The target is a GntR family transcriptional regulator.

Target sequence: MDGTNAAGTSTAGTSTDRRPRRPPTAQQFVLAELRRAITTGELKPGAPIRQDALAERLDVSRVPLREALKILEGEGLVEHQAHRGYFVAVLSMADLREIYRIRALLEAEAVRVAAPHLTPEVLAALEAAQDEVERAGEAGDVTAMAAANRRFHFMLFERSGMPRLVRLITTLWDSTDAYRSLYYGGTPNRERVVHEHRAVLAALRDGDIDAAVAWLDRHRAHAVSTLQEVLG

Starting binder: PKFSGDDSDEEIEAAEFFLRVFKHHARIINFEIINEANDIYRDSKSFEEFKEKMEELMEKYEDKHKEFIEFMKELAKAL

Structure prediction before any mutation:
């Protein structure tokens, strides 16, 4: 039984980071599981977080669970209702506009700092990620399109070399993940996303970072406009 | 809404949260239900009246939208 457990260290040869993995705290474990459940849609917007059932299922006490819920509330993934508990957040259009406005500031900085580090290899990887966005969009595969879209954008943000900035952007994207598929639902919207991504790529290849940021601003503005049409 | 001064801030917040969740999920299913839910919220005179009318609405659509209504009933229990 335990002879294959040493295989967990066998992946060290595939990692460029040689630091040992630390076991997660109960709080970190709960955070990871709740983030996964919310972002995958297992827990839908508005779903009650059944704390006793969840503590039992995850084999944790209520203290680390409650601590995790407070962190998720601060990140906008859950809402507290006084005397009634925690629920998966449901974002208003006002919430979404604010989040997208904050994203605009953070993502522009990430892109500008990333610009000198966009090697030909990185640009080729961005192109391949965009090809996957297009393929999924042509197939009408909204889930695949959303996943490919996230890979495209984060490949760029990560080249900033600013992991704290990327973490903040990630938190904002995670908080709106349940809403992303709503604007991929129509063929004109999917085609607009593709056009806008190609414009970003062309600007990046030309070294015109102001143009790339401007296209990303338009891209986010169109997403907000589409969400307004759907959510009212 | 026409909620009376007897309803607590927490009850008003719970009703508003329930309505937001209801409308969020209904937009991908049936837009007529959204209008009915908005009318109930607008016209109810108390939190208890809002609950009773929303239960009637959910029963009306239970056969057509079983998964949606089951989810909303579980939420109602939590609130």
């Amino acid at each position: 039984m335990d002879g294959t457990n040493a295989a967990g260290t066998s992946t060290a040869g595939t990692s460029t980071d040689r630091r040992p993995r630390r076991p997660p705290t109960a709080q970190q474990f709960v955070l990871a599981e709740l983030r996964r459940a919310i972002t995958t849609g297992e827990l839908k917007p508005g779903a009650p977080i059944r704390q006793d059932a969840l503590a039992e299922r995850l084999d944790v006490s209520r203290v680390p669970l409650r601590e995790a819920l407070k962190i998720l509330e601060g990140e906008g993934l859950v809402e507290h209702q006084a005397h009634r508990g925690y629920f998966v957040a449901v974002l208003s259009m006002a919430d979404l506009r604010e989040i997208y406005r904050i994203r605009a500031l953070l993502e522009a900085e990430a892109v500008r700092v990333a610009a000198p580090h966009l090697t030909p290899e990185v640009l080729a990887a961005l192109e391949a990620a965009q090809d996957e966005v297009e393929r999924a969009g042509e197939a009408g595969d909204v889930t695949a399109m959303a996943a490919a879209n996230r890979r495209f954008h984060f490949m760029l943000f990560e080249r900033s070399g600013m992991p704290r900035l990327v973490r903040l952007i990630t938190t904002l994207w995670d908080s709106t993940d349940a809403y992303r598929s709503l604007y991929y639902g129509g063929t004109p919207n999917r085609e607009r996303v593709v056009h806008e991504h190609r414009a970003v790529l062309a600007a990046l290849r030309d070294g015109d970072i102001d143009a790339a940021v401007a296209w990303l601003d338009r891209h986010r503005a169109h997403a907000v406009s589409t969400l307004q049409e759907v959510l009212g | 809404p026409k909620f009376s001064g007897d309803d607590s801030d927490e009850e008003i917040e719970a009703a508003e949260f329930f309505l937001r969740v209801f409308k969020h999920h209904a937009r991908i299913i049936n837009f007529e239900i959204i209008n009915e839910a908005n009318d109930i919220y607008r016209d109810s005179k108390s939190f208890e009246e809002f609950k009773e009318k929303m239960e009637e609405l959910m029963e009306k659509y239970e056969d057509k939208h079983k998964e949606f209504i089951e989810f909303m009933k579980e939420l109602a229990k939590a609130l």

All structures and binding outcomes here are computed predictions, and none comes from an experiment.

Q: What does V21L do in step 1?

A: Computed binding goes down sharply. Val21, in the binder's first helix, rests against the target's Gly46 and Val90, but with leucine the binder has no reliable placement. The longer side chain may not fit so near the target's backbone.

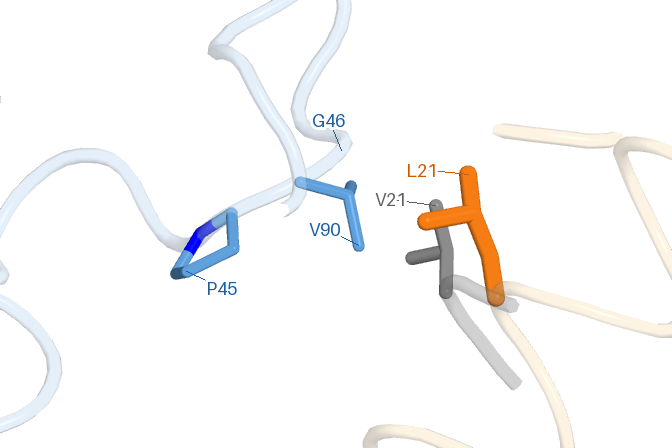
V21L beside target Pro45, Gly46 and Val90, with the old side chain gray, the new one orange and target residues blue. Dashes in these pictures mark polar contacts in a single prediction; the description keeps to bonds found in a majority of the models.

Q: How does E11D fare in step 2?

A: It scores above the baseline and is carried forward. Glu11 in helix 1 only grazes the target's Arg84, whereas Asp11 forms a salt bridge with it. The charge is the same, so the shorter side chain probably positions it better.

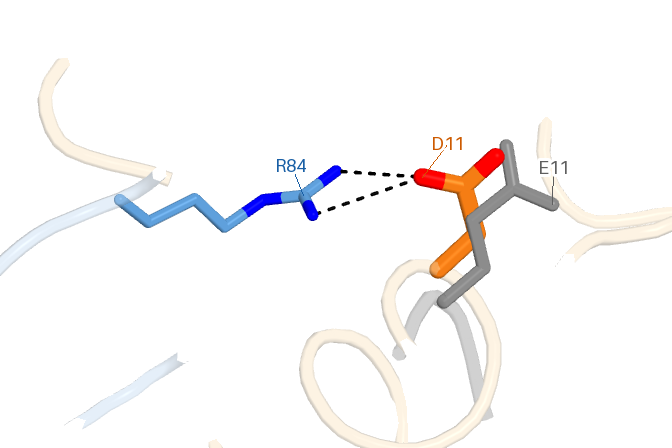
E11D with target Arg84.

Q: What comes of V21I+H24I in step 3?

A: The pair is predicted to be very damaging. Ile21 keeps valine's contacts, but position 24 gives up the target's Pro45, Val90 and Tyr179 for Leu231. The binder's Arg20 loses its salt bridge to target Glu79, and Phe17 also leaves that residue. New contacts from Arg20 to target Val90 and from Arg27 to the backbone of target Val230 apparently cannot compensate.

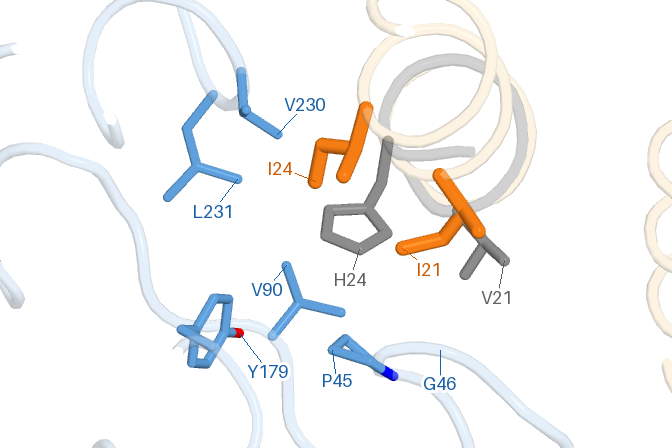
V21I+H24I among target Pro45, Gly46, Val90, Tyr179, Val230 and Leu231.

Q: And F47L+F71K in step 4?

A: This scores far below the baseline. The binder's Phe47, in helix 3, only brushes target Arg84, while Phe71 in helix 4 lies against target Lys44 and Ala47. Neither replacement holds a contact, and the binder's His25 loses Lys44 too. A positive charge may be unwelcome beside that lysine, though the changes are not tested separately.

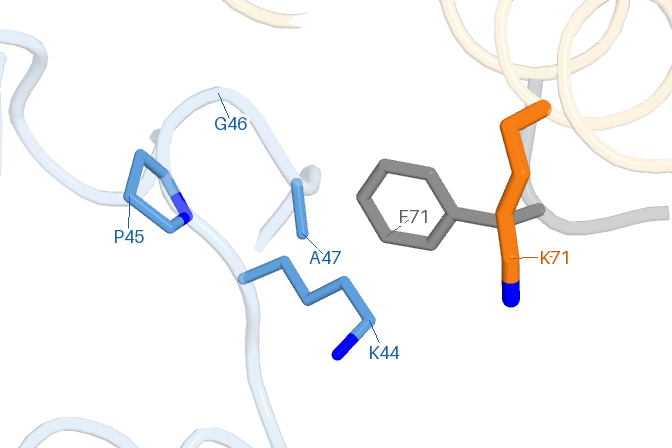
F71K near target Lys44, Pro45, Gly46 and Ala47.

Q: Step 5 tries A14L+F17T. What happens?

A: Computed binding drops steeply, and no dependable complex emerges. In the baseline's first helix, Ala14 meets target Arg84 and Phe17 spreads across target Glu79, Gln81 and Phe87. Threonine cannot cover as much surface as the ring, and leucine may crowd Arg84. Either could be responsible.

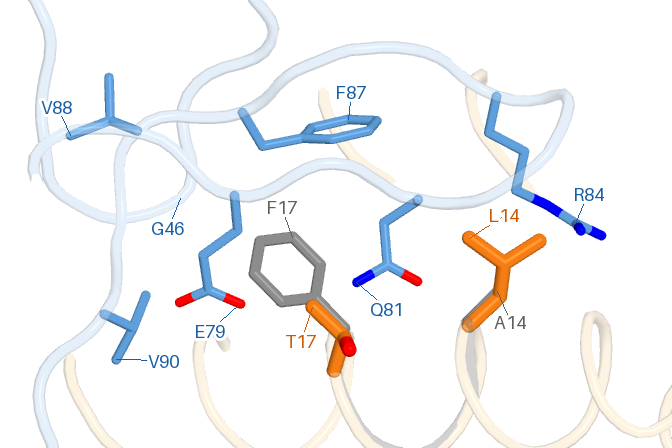
A14L+F17T laid onto the earlier design's pose, with target Glu79, Gln81, Arg84 and Phe87.

Q: What about A14G+F17W in step 6?

A: It is computed to be strongly unfavorable, and the binder's position becomes uncertain. Glycine removes the methyl group facing target Arg84 and tends to weaken helices. Tryptophan stays aromatic but may be too large for the space beside target Gln81 and Phe87.

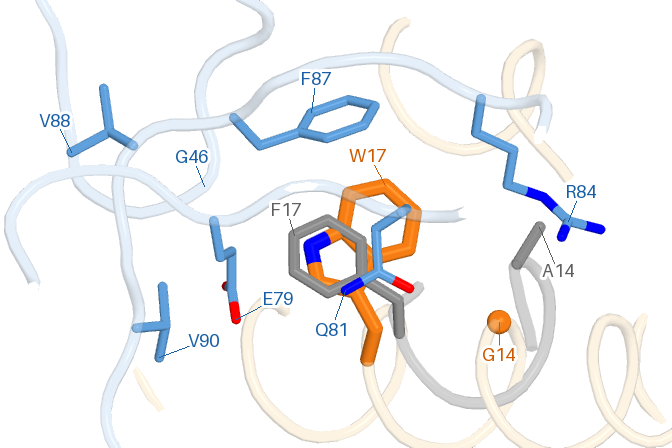
A14G+F17W near target Glu79, Gln81, Arg84 and Phe87.

Q: Where does F71A+A78W lead in step 7?

A: Computed binding goes down a long way. Ala71 does not keep the ring's contacts with target Lys44 and Ala47. Further along helix 4, Trp78 retains alanine's partners, target Pro48 and Phe87, and adds packing and a backbone hydrogen bond with Arg84. However, the binder's Leu79 stops packing against Arg84 and Phe87, so the large ring may simply displace its neighbor.

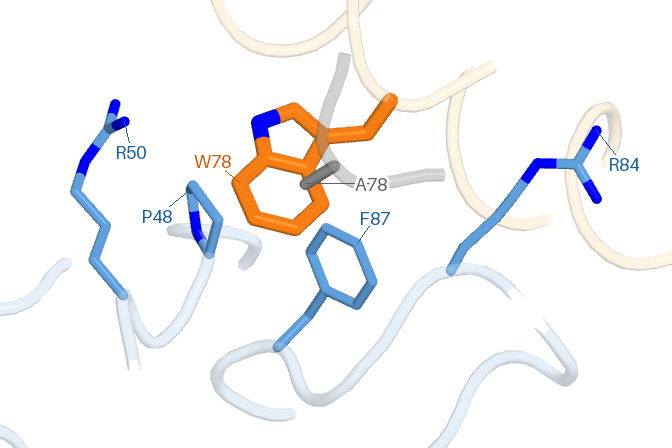
A78W with target Pro48, Arg50, Arg84 and Phe87.

Q: What is the effect of E13L+L79E in step 8?

A: The result falls far below the baseline, with no trustworthy binding arrangement. The binder's Glu13 has only a marginal contact with target Gln81. Its terminal Leu79 nestles against target Arg84 and Phe87 and hydrogen-bonds to Arg84 through its backbone. Glutamate might seem suited to an arginine, but losing the nonpolar packing is a plausible cost, and E13L may contribute.

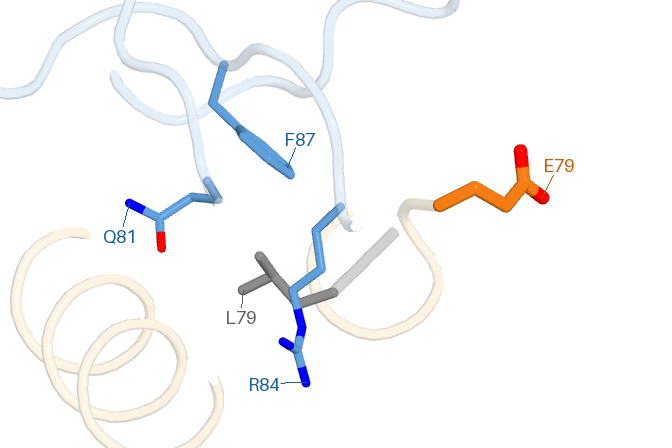
L79E laid onto the earlier design's pose, beside target Gln81, Arg84 and Phe87.

Q: How does A78G do in step 9?

A: It is computed to be unfavorable. The binder's Ala78 sits against target Pro48 and Phe87, while glycine only skims Arg50, Arg84 and Phe87. This lone change suggests that even a methyl group matters here, for packing, helix stability or both.

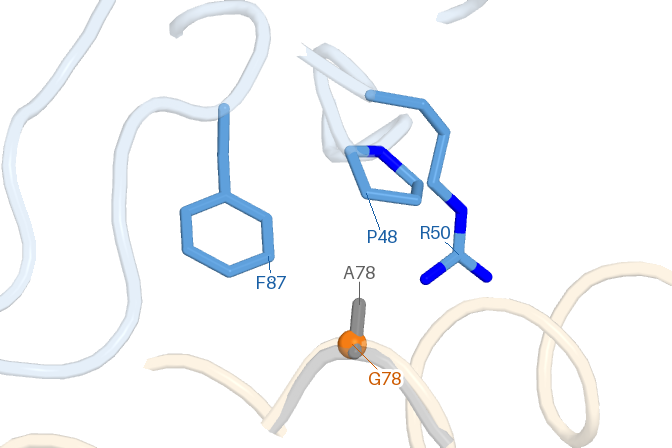
A78G near target Pro48, Arg50 and Phe87.

Q: What does E10D bring in step 10?

A: Computed binding goes down. Glu10 in helix 1 leans on the target's Ala82 and His83, whereas Asp10 makes only glancing contact with them and Arg84. The shortening that helps at position 11 seems to leave this side chain without enough reach.

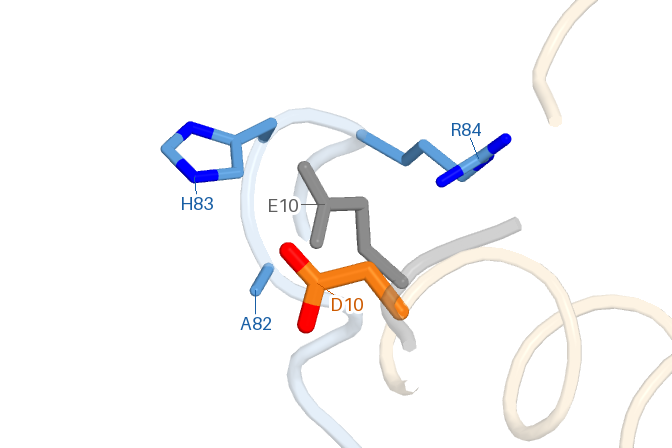
E10D with target Ala82, His83 and Arg84.

Q: How does A14H+A78I compare in step 11?

A: It scores below the baseline. His14 keeps target Arg84, reaches Gln81 and hydrogen-bonds to the backbone of Ala82. Ile78 keeps target Pro48 and Phe87 and adds a backbone hydrogen bond to Arg84. Yet the salt bridges from binder Asp11 to target Arg84 and from binder Glu74 to target Arg50 disappear, which may outweigh those gains.

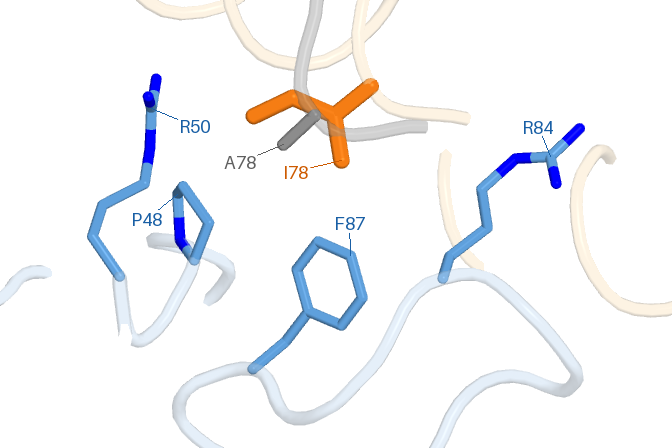
A78I among target Pro48, Arg50, Arg84 and Phe87.

Q: What follows from D11N+F17W in step 12?

A: A large fall in computed binding follows, leaving no well-defined complex. Asparagine lacks the charge behind Asp11's salt bridge to target Arg84, and tryptophan enlarges the ring facing target Glu79, Gln81 and Phe87. F17W also appears in step 6, which makes it suspect, but it is never tried alone.

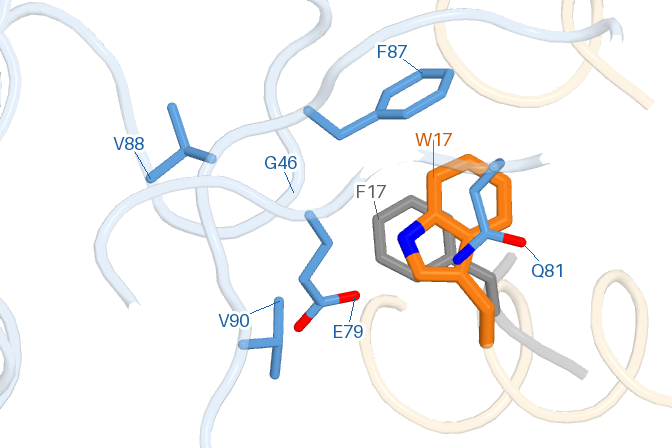
F17W near target Glu79, Gln81, Phe87 and Val90.

Q: What does L19N do in step 13?

A: It is predicted to be highly damaging, and the binder cannot be placed with confidence. Its Leu19 has no lasting contact with the target, so the interface does not explain this. Asparagine, polar and a poor helix former, may unsettle helix 1 or the binder's core.

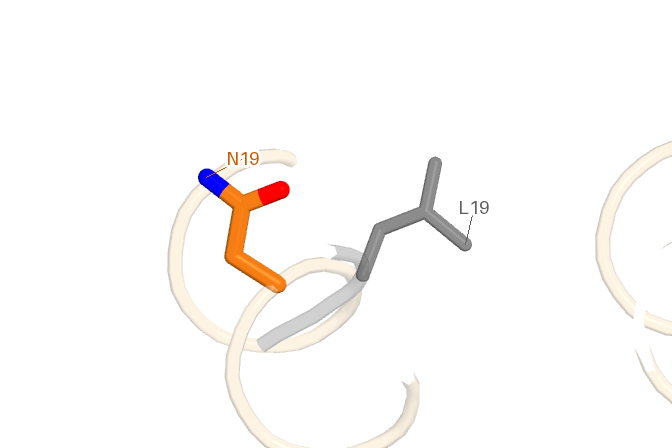
L19N laid onto the earlier design's pose, with no target residue close enough to be drawn.

Q: And I28L in step 14?

A: The change is predicted to be tolerated, scoring about level with the baseline, and is not kept. The binder's Ile28 just brushes target Leu182, and leucine makes no consistent contact. So faint a touch probably contributes little.

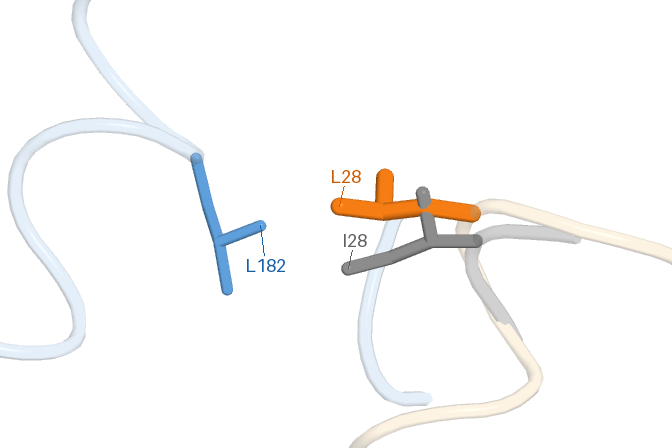
I28L with target Leu182.

Q: What happens with A14Q+H25S in step 15?

A: The pair is computed to be very unfavorable. Gln14 only grazes target Gln81, Ala82 and Arg84. Ser25 loses both histidine's packing against target Lys44 and its hydrogen bond to the backbone of Pro45. Target Arg84 also loses its salt bridge with binder Asp11 and its packing with binder Leu79. With both regions disturbed, neither change can be singled out.

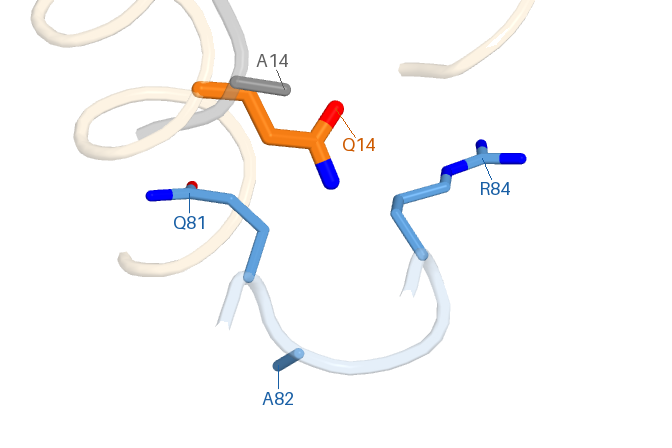
A14Q near target Gln81, Ala82 and Arg84.

Q: How does K23V+L75V fare in step 16?

A: It is predicted to be advantageous and becomes the baseline. Binder position 23 has no stable target contact before or after. In helix 4, Leu75 rests against target Phe87, while Val75 only lightly meets Gly46, Pro48 and Phe87. The gains appear elsewhere, as binder Arg27 reaches target Gly232 and Ile28 settles against target Leu231. The helices may seat slightly differently, but which change is responsible is unknown.

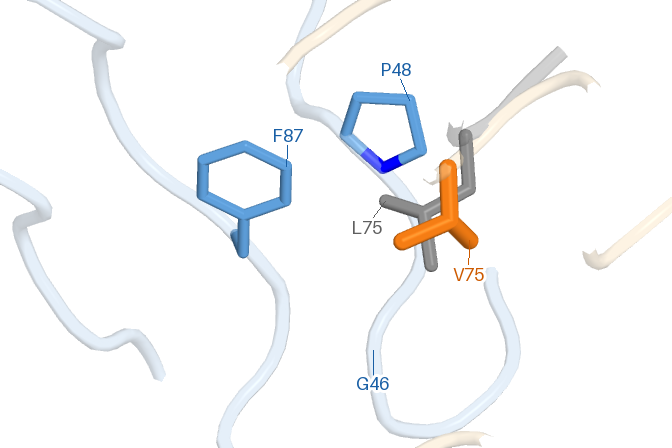
L75V with target Gly46, Pro48 and Phe87.

The best design carries E11D+K23V+L75V. Its computed binding is far above that of the start, and its interface is predicted with confidence.

Final binder: PKFSGDDSDEDIEAAEFFLRVFVHHARIINFEIINEANDIYRDSKSFEEFKEKMEELMEKYEDKHKEFIEFMKEVAKAL

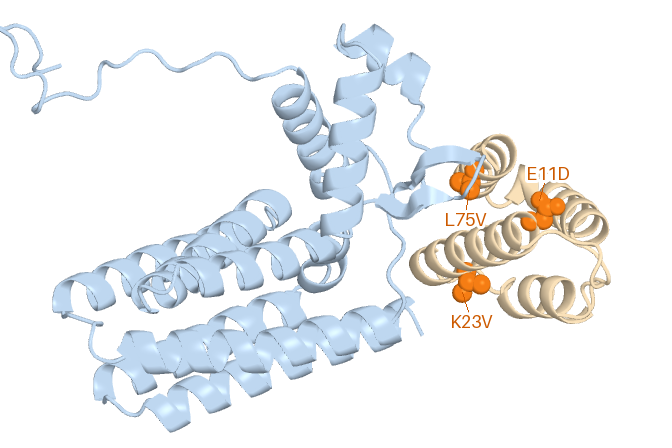
The final complex, with the target pale blue, the binder pale orange and side chains that differ from the start as orange spheres.

Q: What does this target want from a binder?

A: The predictions favor an interface carried by helices 1 and 4. Charged binder residues pair with their opposites: Asp11 with target Arg84, Arg20 with target Glu79, and Glu74 with target Arg50. Position 10 does better with glutamate's longer reach toward target His83.

The favored design keeps rings at Phe17, against target Gln81 and Phe87; at His24, against Pro45, Val90 and Tyr179; and at His25 and Phe71, around Lys44. Compact side chains appear to suit Ala14, Val21 and Ala78, while Leu79 supplies nonpolar packing against target Arg84 and Phe87. The binder's Arg27 and Ile28 engage the target's end near Leu231.

The clearest things to avoid, each unfavorable on its own in the predictions, are leucine at 21, glycine at 78, aspartate at 10 and asparagine at 19. Paired changes also argue, less directly, against replacing the interface rings or adding bulk at 14 and 78, where new contacts can come with the loss of established ones.